The surface this antibody Fv covers is a helix with exposed hydrophobic and basic side chains, the loop leading into it, and a neighbouring patch around a tyrosine. It belongs to a helix-turn-helix DNA binding domain protein from Julieunavirus, and the sequence here may be just one domain of it.

Target: MSPREEVGLPKYPDVEVELLGQDGNGFGIVAKVQRALRQAGVPAAEVTAYVNEATDGDYDNLLAVTGQWITIR

Starting design: VH: QVQLVQSGAEVKKPGESLKISCKGSGYTSTKVSDGWVRQKPGKGLEWVGIIDLDVSLTRYSPSFQGLVTFSADKSSSTAYLQWSSLQASDTAIYYCARALDRDGVYTYGVWGQGTTVTVSS VL: QSVLTQPPSASGTPGQRVTISCSGGSSNIGSSDVNWYQQLPATAPKLLIYNNNKRASGVSDRFSGSKSGTSASLAISGLQSVDEADYFCAALDRSFMHLLFGGGTKLTVL

All structures and outcomes here are computed predictions, not measurements. Numbering is sequential along each chain rather than following an antibody scheme.

At the start, heavy-chain CDR-H2 lies along the target helix from F27 to R35, CDR-H3 meets the loop at target N25, and light-chain CDR-L3 reaches across to target Y59. Each trial modifies the working design, meaning the best one so far.

## Trial 1: light-chain R94T

Light-chain R94, in CDR-L3, rests against target G24 and Y59. Changing it to threonine likely disfavors complex formation strongly, so arginine stays. The variant has no reliable modelled placement, but a short, branched side chain plausibly cannot cover the same ground.

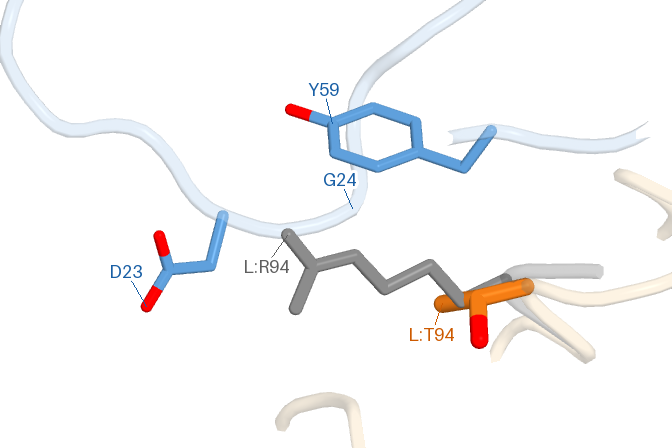
Light-chain R94T near target D23, G24 and Y59, with the old side chain gray, the new one orange and target residues blue. These views use one predicted model apiece and draw its polar contacts as dashes; the text follows the consensus of the predictions, so the two can differ.

## Trial 2: light-chain R94I

The same arginine, beside target G24 and Y59, now becomes isoleucine. Predicted affinity is far lower than the working design's, and the change is dropped. Again there is no trustworthy pose. With both a polar and a hydrophobic replacement failing, arginine's length or charged tip probably matters.

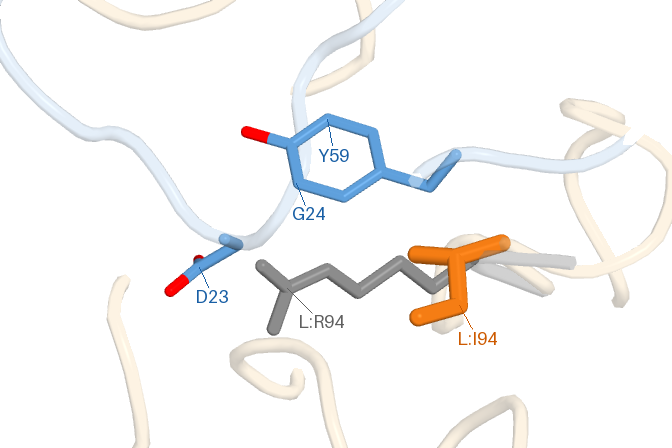
Light-chain R94I beside target D23, G24 and Y59.

## Trial 3: heavy-chain V55I

Heavy-chain V55, in CDR-H2, sits against target A31, Q34 and R35. With isoleucine there, the binder is likely much looser, so valine stays. The complex is too uncertain to inspect, though such a penalty for one added carbon suggests a snug fit against the helix.

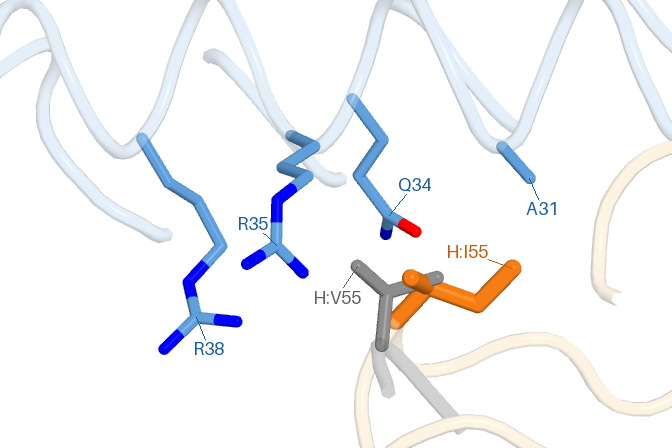
Heavy-chain V55I with target A31, Q34, R35 and R38.

## Trial 4: heavy-chain D54E and R59N

In CDR-H2, heavy-chain D54 forms a salt bridge with target R35, and heavy-chain R59 leans on target F27. Making D54E and R59N together hurts predicted binding, and neither is kept.

Heavy-chain E54 preserves the salt bridge and also lies against target R35, while heavy-chain N59 still meets target F27. These contacts don't explain the loss, and neither change can be singled out.

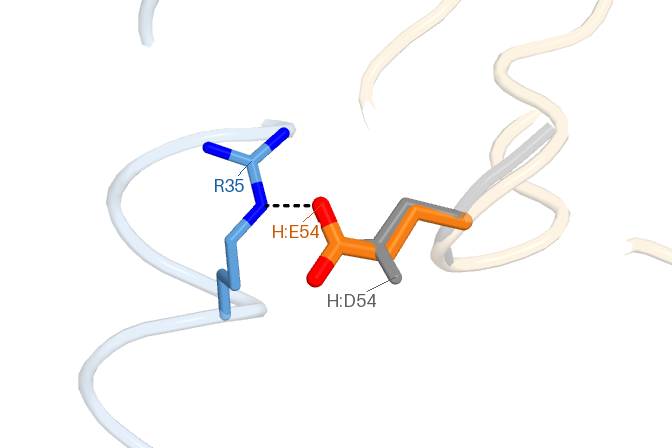
Heavy-chain D54E next to target R35.

## Trial 5: heavy-chain L57Y

Heavy-chain L57, also in CDR-H2, covers the hydrophobic patch of target F27, V30 and A31. Under L57Y, modelled binding is far worse, and leucine remains. No dependable pose emerges; a rigid ring with a polar tip may suit this patch less well than a compact aliphatic group.

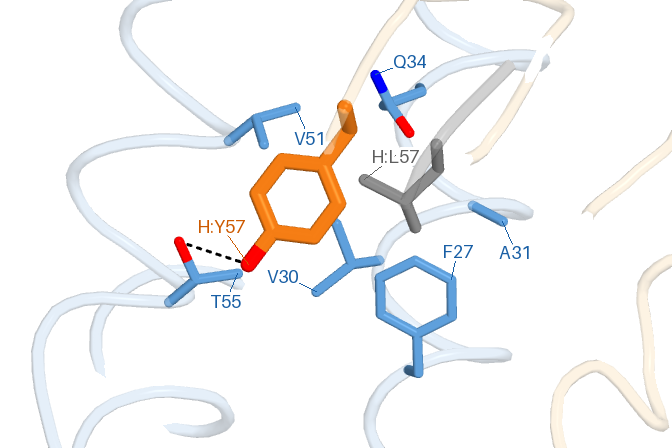
Heavy-chain L57Y among target F27, V30, A31, Q34, V51 and T55.

## Trial 6: heavy-chain V55I and Y106L

Heavy-chain V55I returns at target A31, Q34 and R35, joined by Y106L, which removes a CDR-H3 ring lying against target N25. For predicted binding, the pair is severely detrimental and is discarded. The binding geometry is unresolved. Since V55I does similar damage alone, this says little about Y106L.

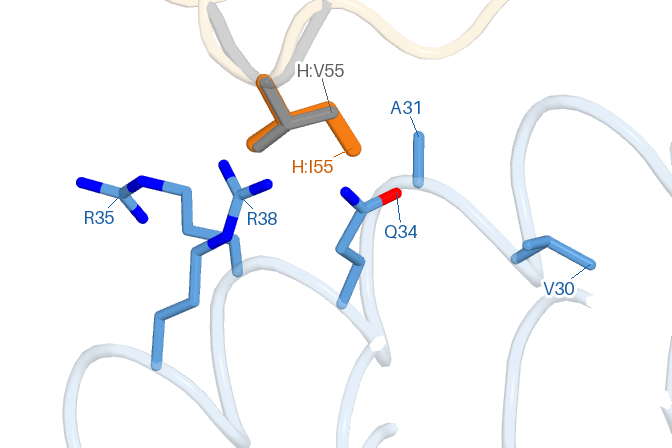
Heavy-chain V55I overlaid on the working design's pose, near target V30, A31, Q34, R35 and R38.

## Trial 7: heavy-chain R102Y and Y106R

These changes swap an arginine and a tyrosine within CDR-H3. Heavy-chain R102 sits near the similarly charged target R35, and heavy-chain Y106 touches target N25. The swap likely weighs heavily against complex formation and is not adopted.

Removing a repulsion sounds attractive, but any benefit appears to be outweighed. Without a credible pose or separate variants, the cause stays open.

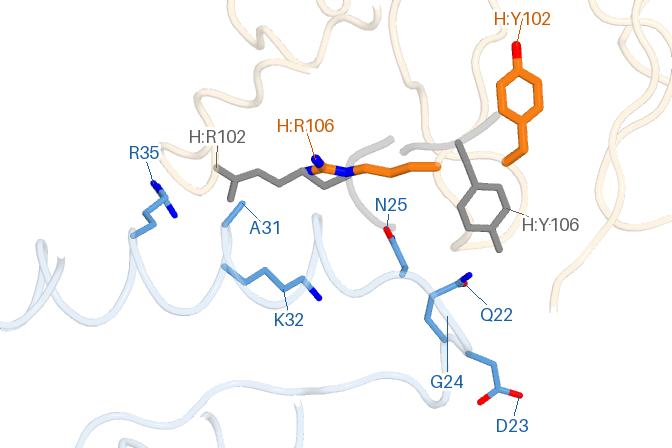
Heavy-chain R102Y and Y106R overlaid on the working design's pose, with target residues including N25, K32 and R35.

## Trial 8: heavy-chain G104H and V105I

In CDR-H3, heavy-chain G104 only grazes target N25, while heavy-chain V105 contacts target N25 and F27. With histidine and isoleucine in their places, expected affinity is much lower, and the working design stands. The variant cannot be placed reliably. Enlarging adjacent residues might crowd the loop, although either change alone could be responsible.

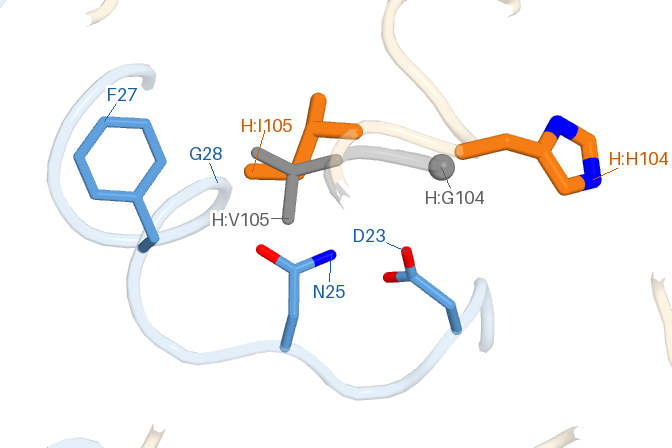
Heavy-chain G104H and V105I with target D23, N25, F27 and G28.

## Trial 9: heavy-chain L57M

Methionine replaces the heavy-chain leucine over target F27, V30 and A31. This binder is likely far looser than the working design, so L57 stays. There are no dependable new contacts to read. As flexible methionine fails along with tyrosine, the patch seems to need leucine's shape as well as its hydrophobicity.

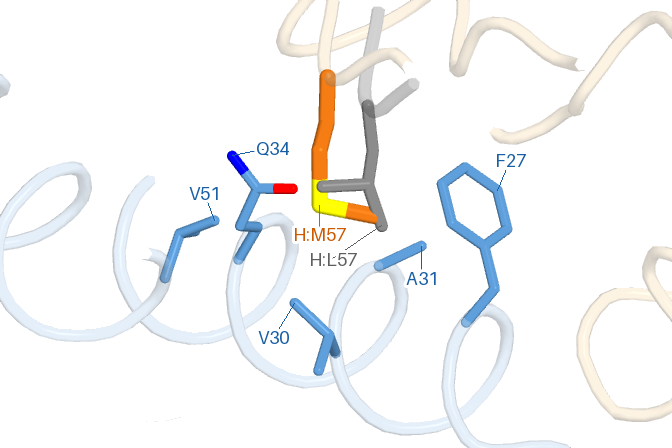
Heavy-chain L57M facing target F27, V30, A31, Q34 and V51.

## Trial 10: heavy-chain D54S and G104D

Heavy-chain D54S removes the acid paired with target R35, and heavy-chain G104D adds one where glycine brushes target N25. Together they badly hurt computed binding and are dropped. No convincing complex results. Losing the salt bridge is a reasonable suspect, but its effect cannot be separated from that of the new aspartate.

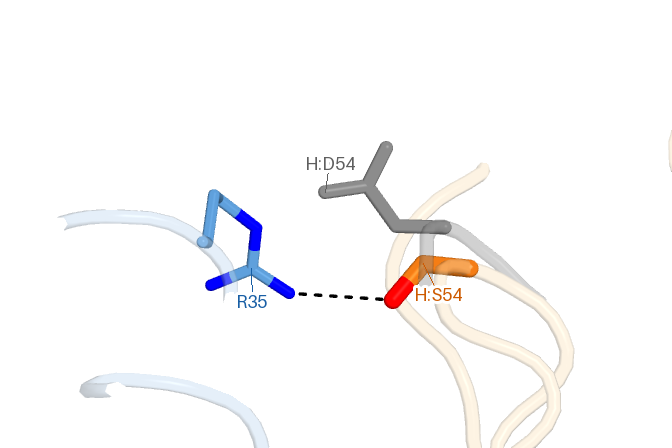
Heavy-chain D54S beside target R35.

## Trial 11: light-chain L92E

Light-chain L92, in CDR-L3, makes only glancing contact with target G24 and N25. Under L92E, predicted binding is better, and the change enters the working design.

The glutamate now settles against target N25. This loop offers side-chain and backbone amides, so a carboxylate probably finds better partners here than leucine can.

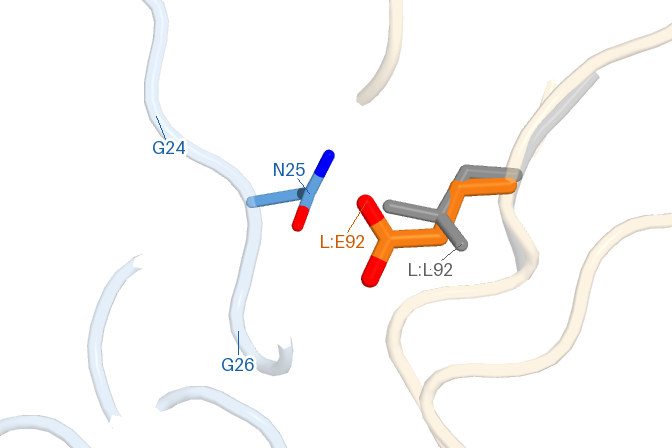
Light-chain L92E at target G24, N25 and G26.

## Trial 12: heavy-chain I50L

Heavy-chain I50, in CDR-H2, presses against target F27. Changing it to its isomer leucine is detrimental to modelled binding and is not carried forward.

Leucine has no stable contact with the target, and heavy-chain D52 loses touch with target F27 and A31. Light-chain M97 trades target G26 for F27 and D58. That rearrangement apparently fails to make up for the lost heavy-chain packing on the ring.

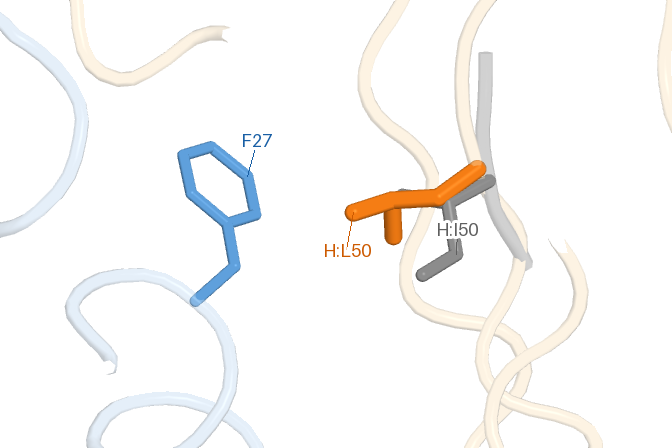
Heavy-chain I50L next to target F27.

## Trial 13: heavy-chain K31E and G104N

Heavy-chain K31, in CDR-H1, lies against target R35, positive beside positive, and heavy-chain G104 skims target N25. K31E with G104N likely favors complex formation, and both join light-chain E92 in the working design.

Heavy-chain E31 keeps the contact with target R35 and adds a salt bridge, while heavy-chain N104 still hardly meets the target. Heavy-chain R102 gains contact with target A31 and K32, and heavy-chain V105 gains a backbone hydrogen bond to target N25. Some packing is lost: heavy-chain Y106 and light-chain E92 against target N25, and light-chain M97 against target G26. Charge reversal is the likelier source of the gain, though no variant isolates it.

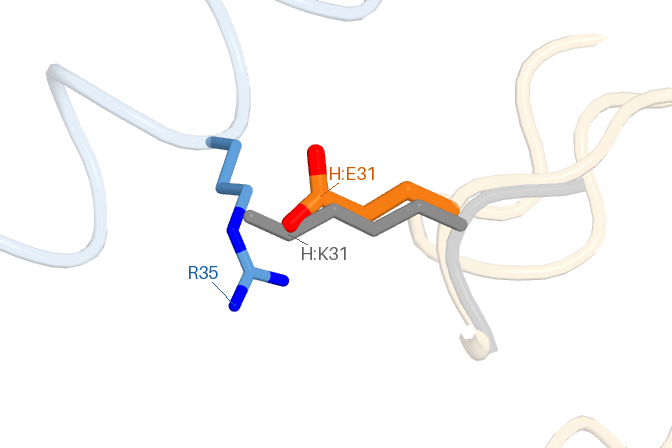
Heavy-chain K31E with target R35.

## Trial 14: light-chain E92L

Light-chain E92 now hydrogen-bonds to target N25, and this change restores the original leucine. Predicted affinity is lower, so glutamate stays.

Leucine again only skirts target G24 and N25, and the new contacts of heavy-chain R102 and V105 disappear. Gains elsewhere, including a salt bridge from heavy-chain D52 to target R35, do not compensate. The comparison now favors glutamate in two backgrounds, supporting the idea that this loop prefers a polar partner.

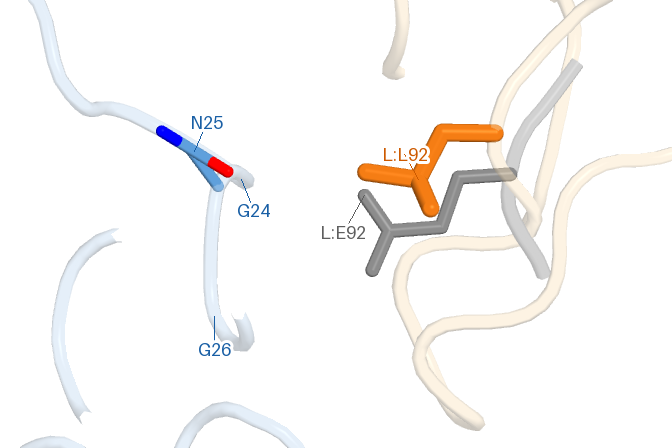
Light-chain E92L at target G24, N25 and G26.

## Trial 15: heavy-chain I50M and light-chain R94D

Heavy-chain I50 contacts target F27. Light-chain R94 now hydrogen-bonds to the backbone of target Q22, D23 and G24, rests on target D23 and Y59, and shares a main-chain hydrogen bond with that tyrosine. With I50M and R94D, the binder is likely much looser, and both are rejected.

Heavy-chain M50 still reaches target F27, but light-chain D94 keeps only the packing against target Y59. Heavy-chain D103 also loses a salt bridge to target K32. Aspartate cannot replace arginine's side-chain hydrogen-bond donors, making R94D the stronger suspect, although I50M is not tested alone.

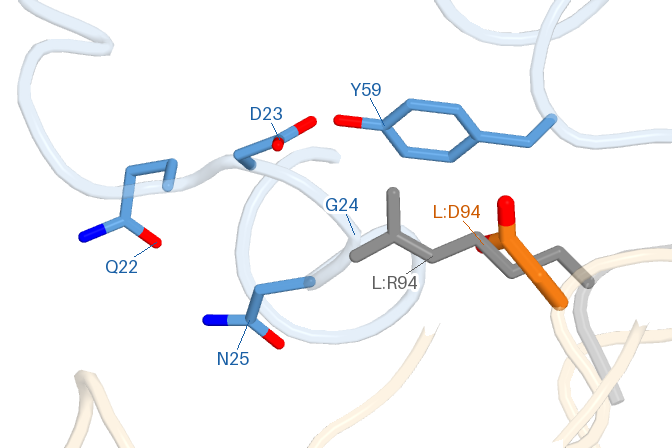
Light-chain R94D with target Q22, D23, G24, N25 and Y59.

## Trial 16: light-chain S95G

Light-chain S95, in CDR-L3, is at the fringe of the interface, just brushing target G57 and D58. Changing it to glycine neither helps nor hurts predicted binding appreciably, and serine stays.

Glycine is equally peripheral. Light-chain M97 regains target G26, while light-chain R94 loses its main-chain bond to target Y59. The serine hydroxyl seems to contribute little.

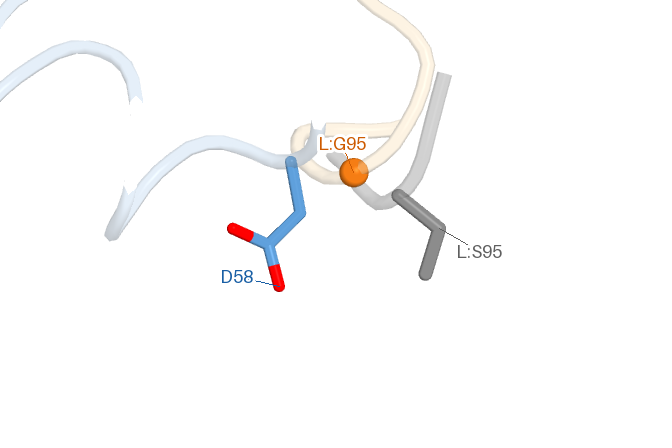
Light-chain S95G near target D58.

## Trial 17: heavy-chain I50W

Tryptophan replaces the heavy-chain isoleucine that touches target F27. Under I50W, computed binding is better, and the working design takes it on.

Heavy-chain W50 maintains the contact, and its broad ring plausibly gives the phenylalanine more surface to lie on. Heavy-chain D52 leaves target F27 and gains a salt bridge with target R35. In CDR-H3, heavy-chain D103 gains a main-chain hydrogen bond with target N25 and heavy-chain V105 reaches target G28, while heavy-chain R102 lets go of target A31 and K32. Some of the benefit may come from these adjustments.

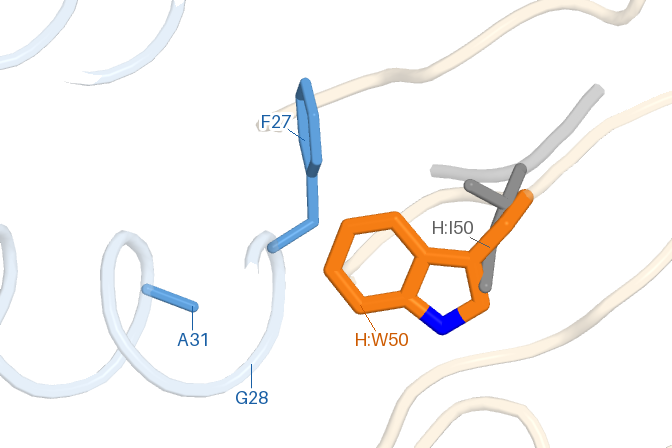
Heavy-chain I50W with target F27, G28 and A31.

## Trial 18: heavy-chain Y106I and light-chain R94G

Heavy-chain Y106 lies against target N25 and makes a backbone hydrogen bond to it. Light-chain R94 holds the backbone of target Q22, D23 and G24 and contacts target Y59. For predicted binding, Y106I with R94G is strongly detrimental, and neither is kept.

The binder shifts position. Heavy-chain I106 meets target F27 instead, and light-chain G94 retains only the main-chain bond to target Y59. Heavy-chain D52 and V55 both lose target A31. Removing the arginine may free the binder to slide, consistent with the other changes at that position, but Y106I could contribute too.

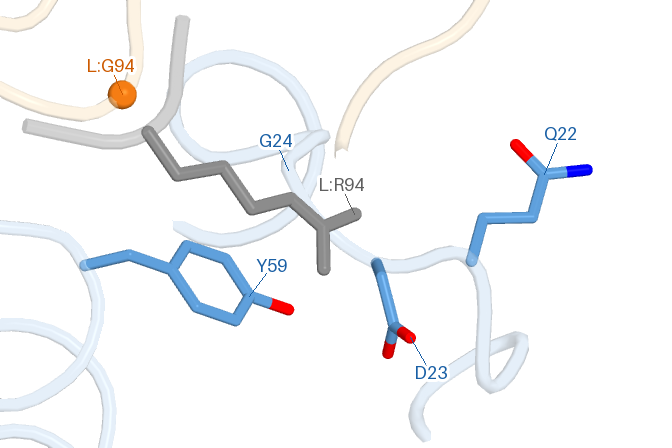
Light-chain R94G with target Q22, D23, G24 and Y59.

## The resulting design

The best design overall is the one from trial 17, carrying heavy-chain K31E, I50W and G104N with light-chain L92E. Its predicted binding is far better than the starting design's, and its interface is modelled with confidence.

Final design: VH: QVQLVQSGAEVKKPGESLKISCKGSGYTSTEVSDGWVRQKPGKGLEWVGWIDLDVSLTRYSPSFQGLVTFSADKSSSTAYLQWSSLQASDTAIYYCARALDRDNVYTYGVWGQGTTVTVSS VL: QSVLTQPPSASGTPGQRVTISCSGGSSNIGSSDVNWYQQLPATAPKLLIYNNNKRASGVSDRFSGSKSGTSASLAISGLQSVDEADYFCAAEDRSFMHLLFGGGTKLTVL

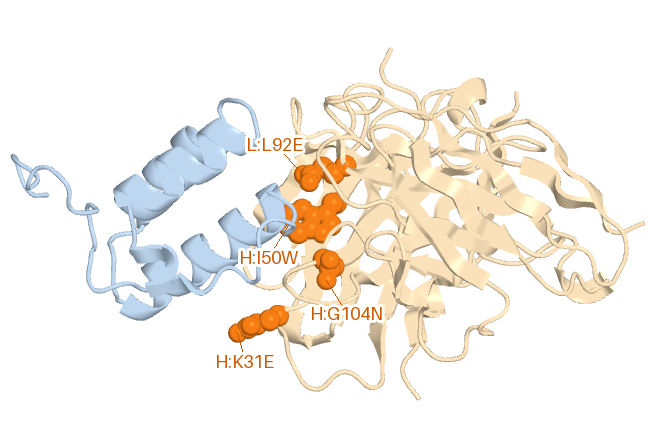
The whole final complex, with the target pale blue, the binder pale orange and side chains that differ from the start as orange spheres.

## What this target wants from a binder

On the basic face of the helix, the predictions favor acids. Heavy-chain E31, D52 and D54 pair with target R35, and heavy-chain D103 pairs with target K32. Around target F27, V30 and A31, they favor closely fitted hydrophobic groups: tryptophan at heavy-chain 50, valine at 55 and leucine at 57, with light-chain M97 spanning from target F27 to Y59 and L62.

The target loop from Q22 to G26 appears to want hydrogen bonds. Light-chain E92 and the heavy-chain CDR-H3 backbone engage target N25, while light-chain R94 links the loop's backbone to target Y59.

The predictions argue against replacing light-chain R94, returning light-chain 92 to leucine, or assuming a conservative change is safe. Heavy-chain V55I, L57M and I50L all lower predicted binding, whereas the much larger I50W raises it, so choose each hydrophobic side chain for how it fits the target rather than how closely it resembles the old one.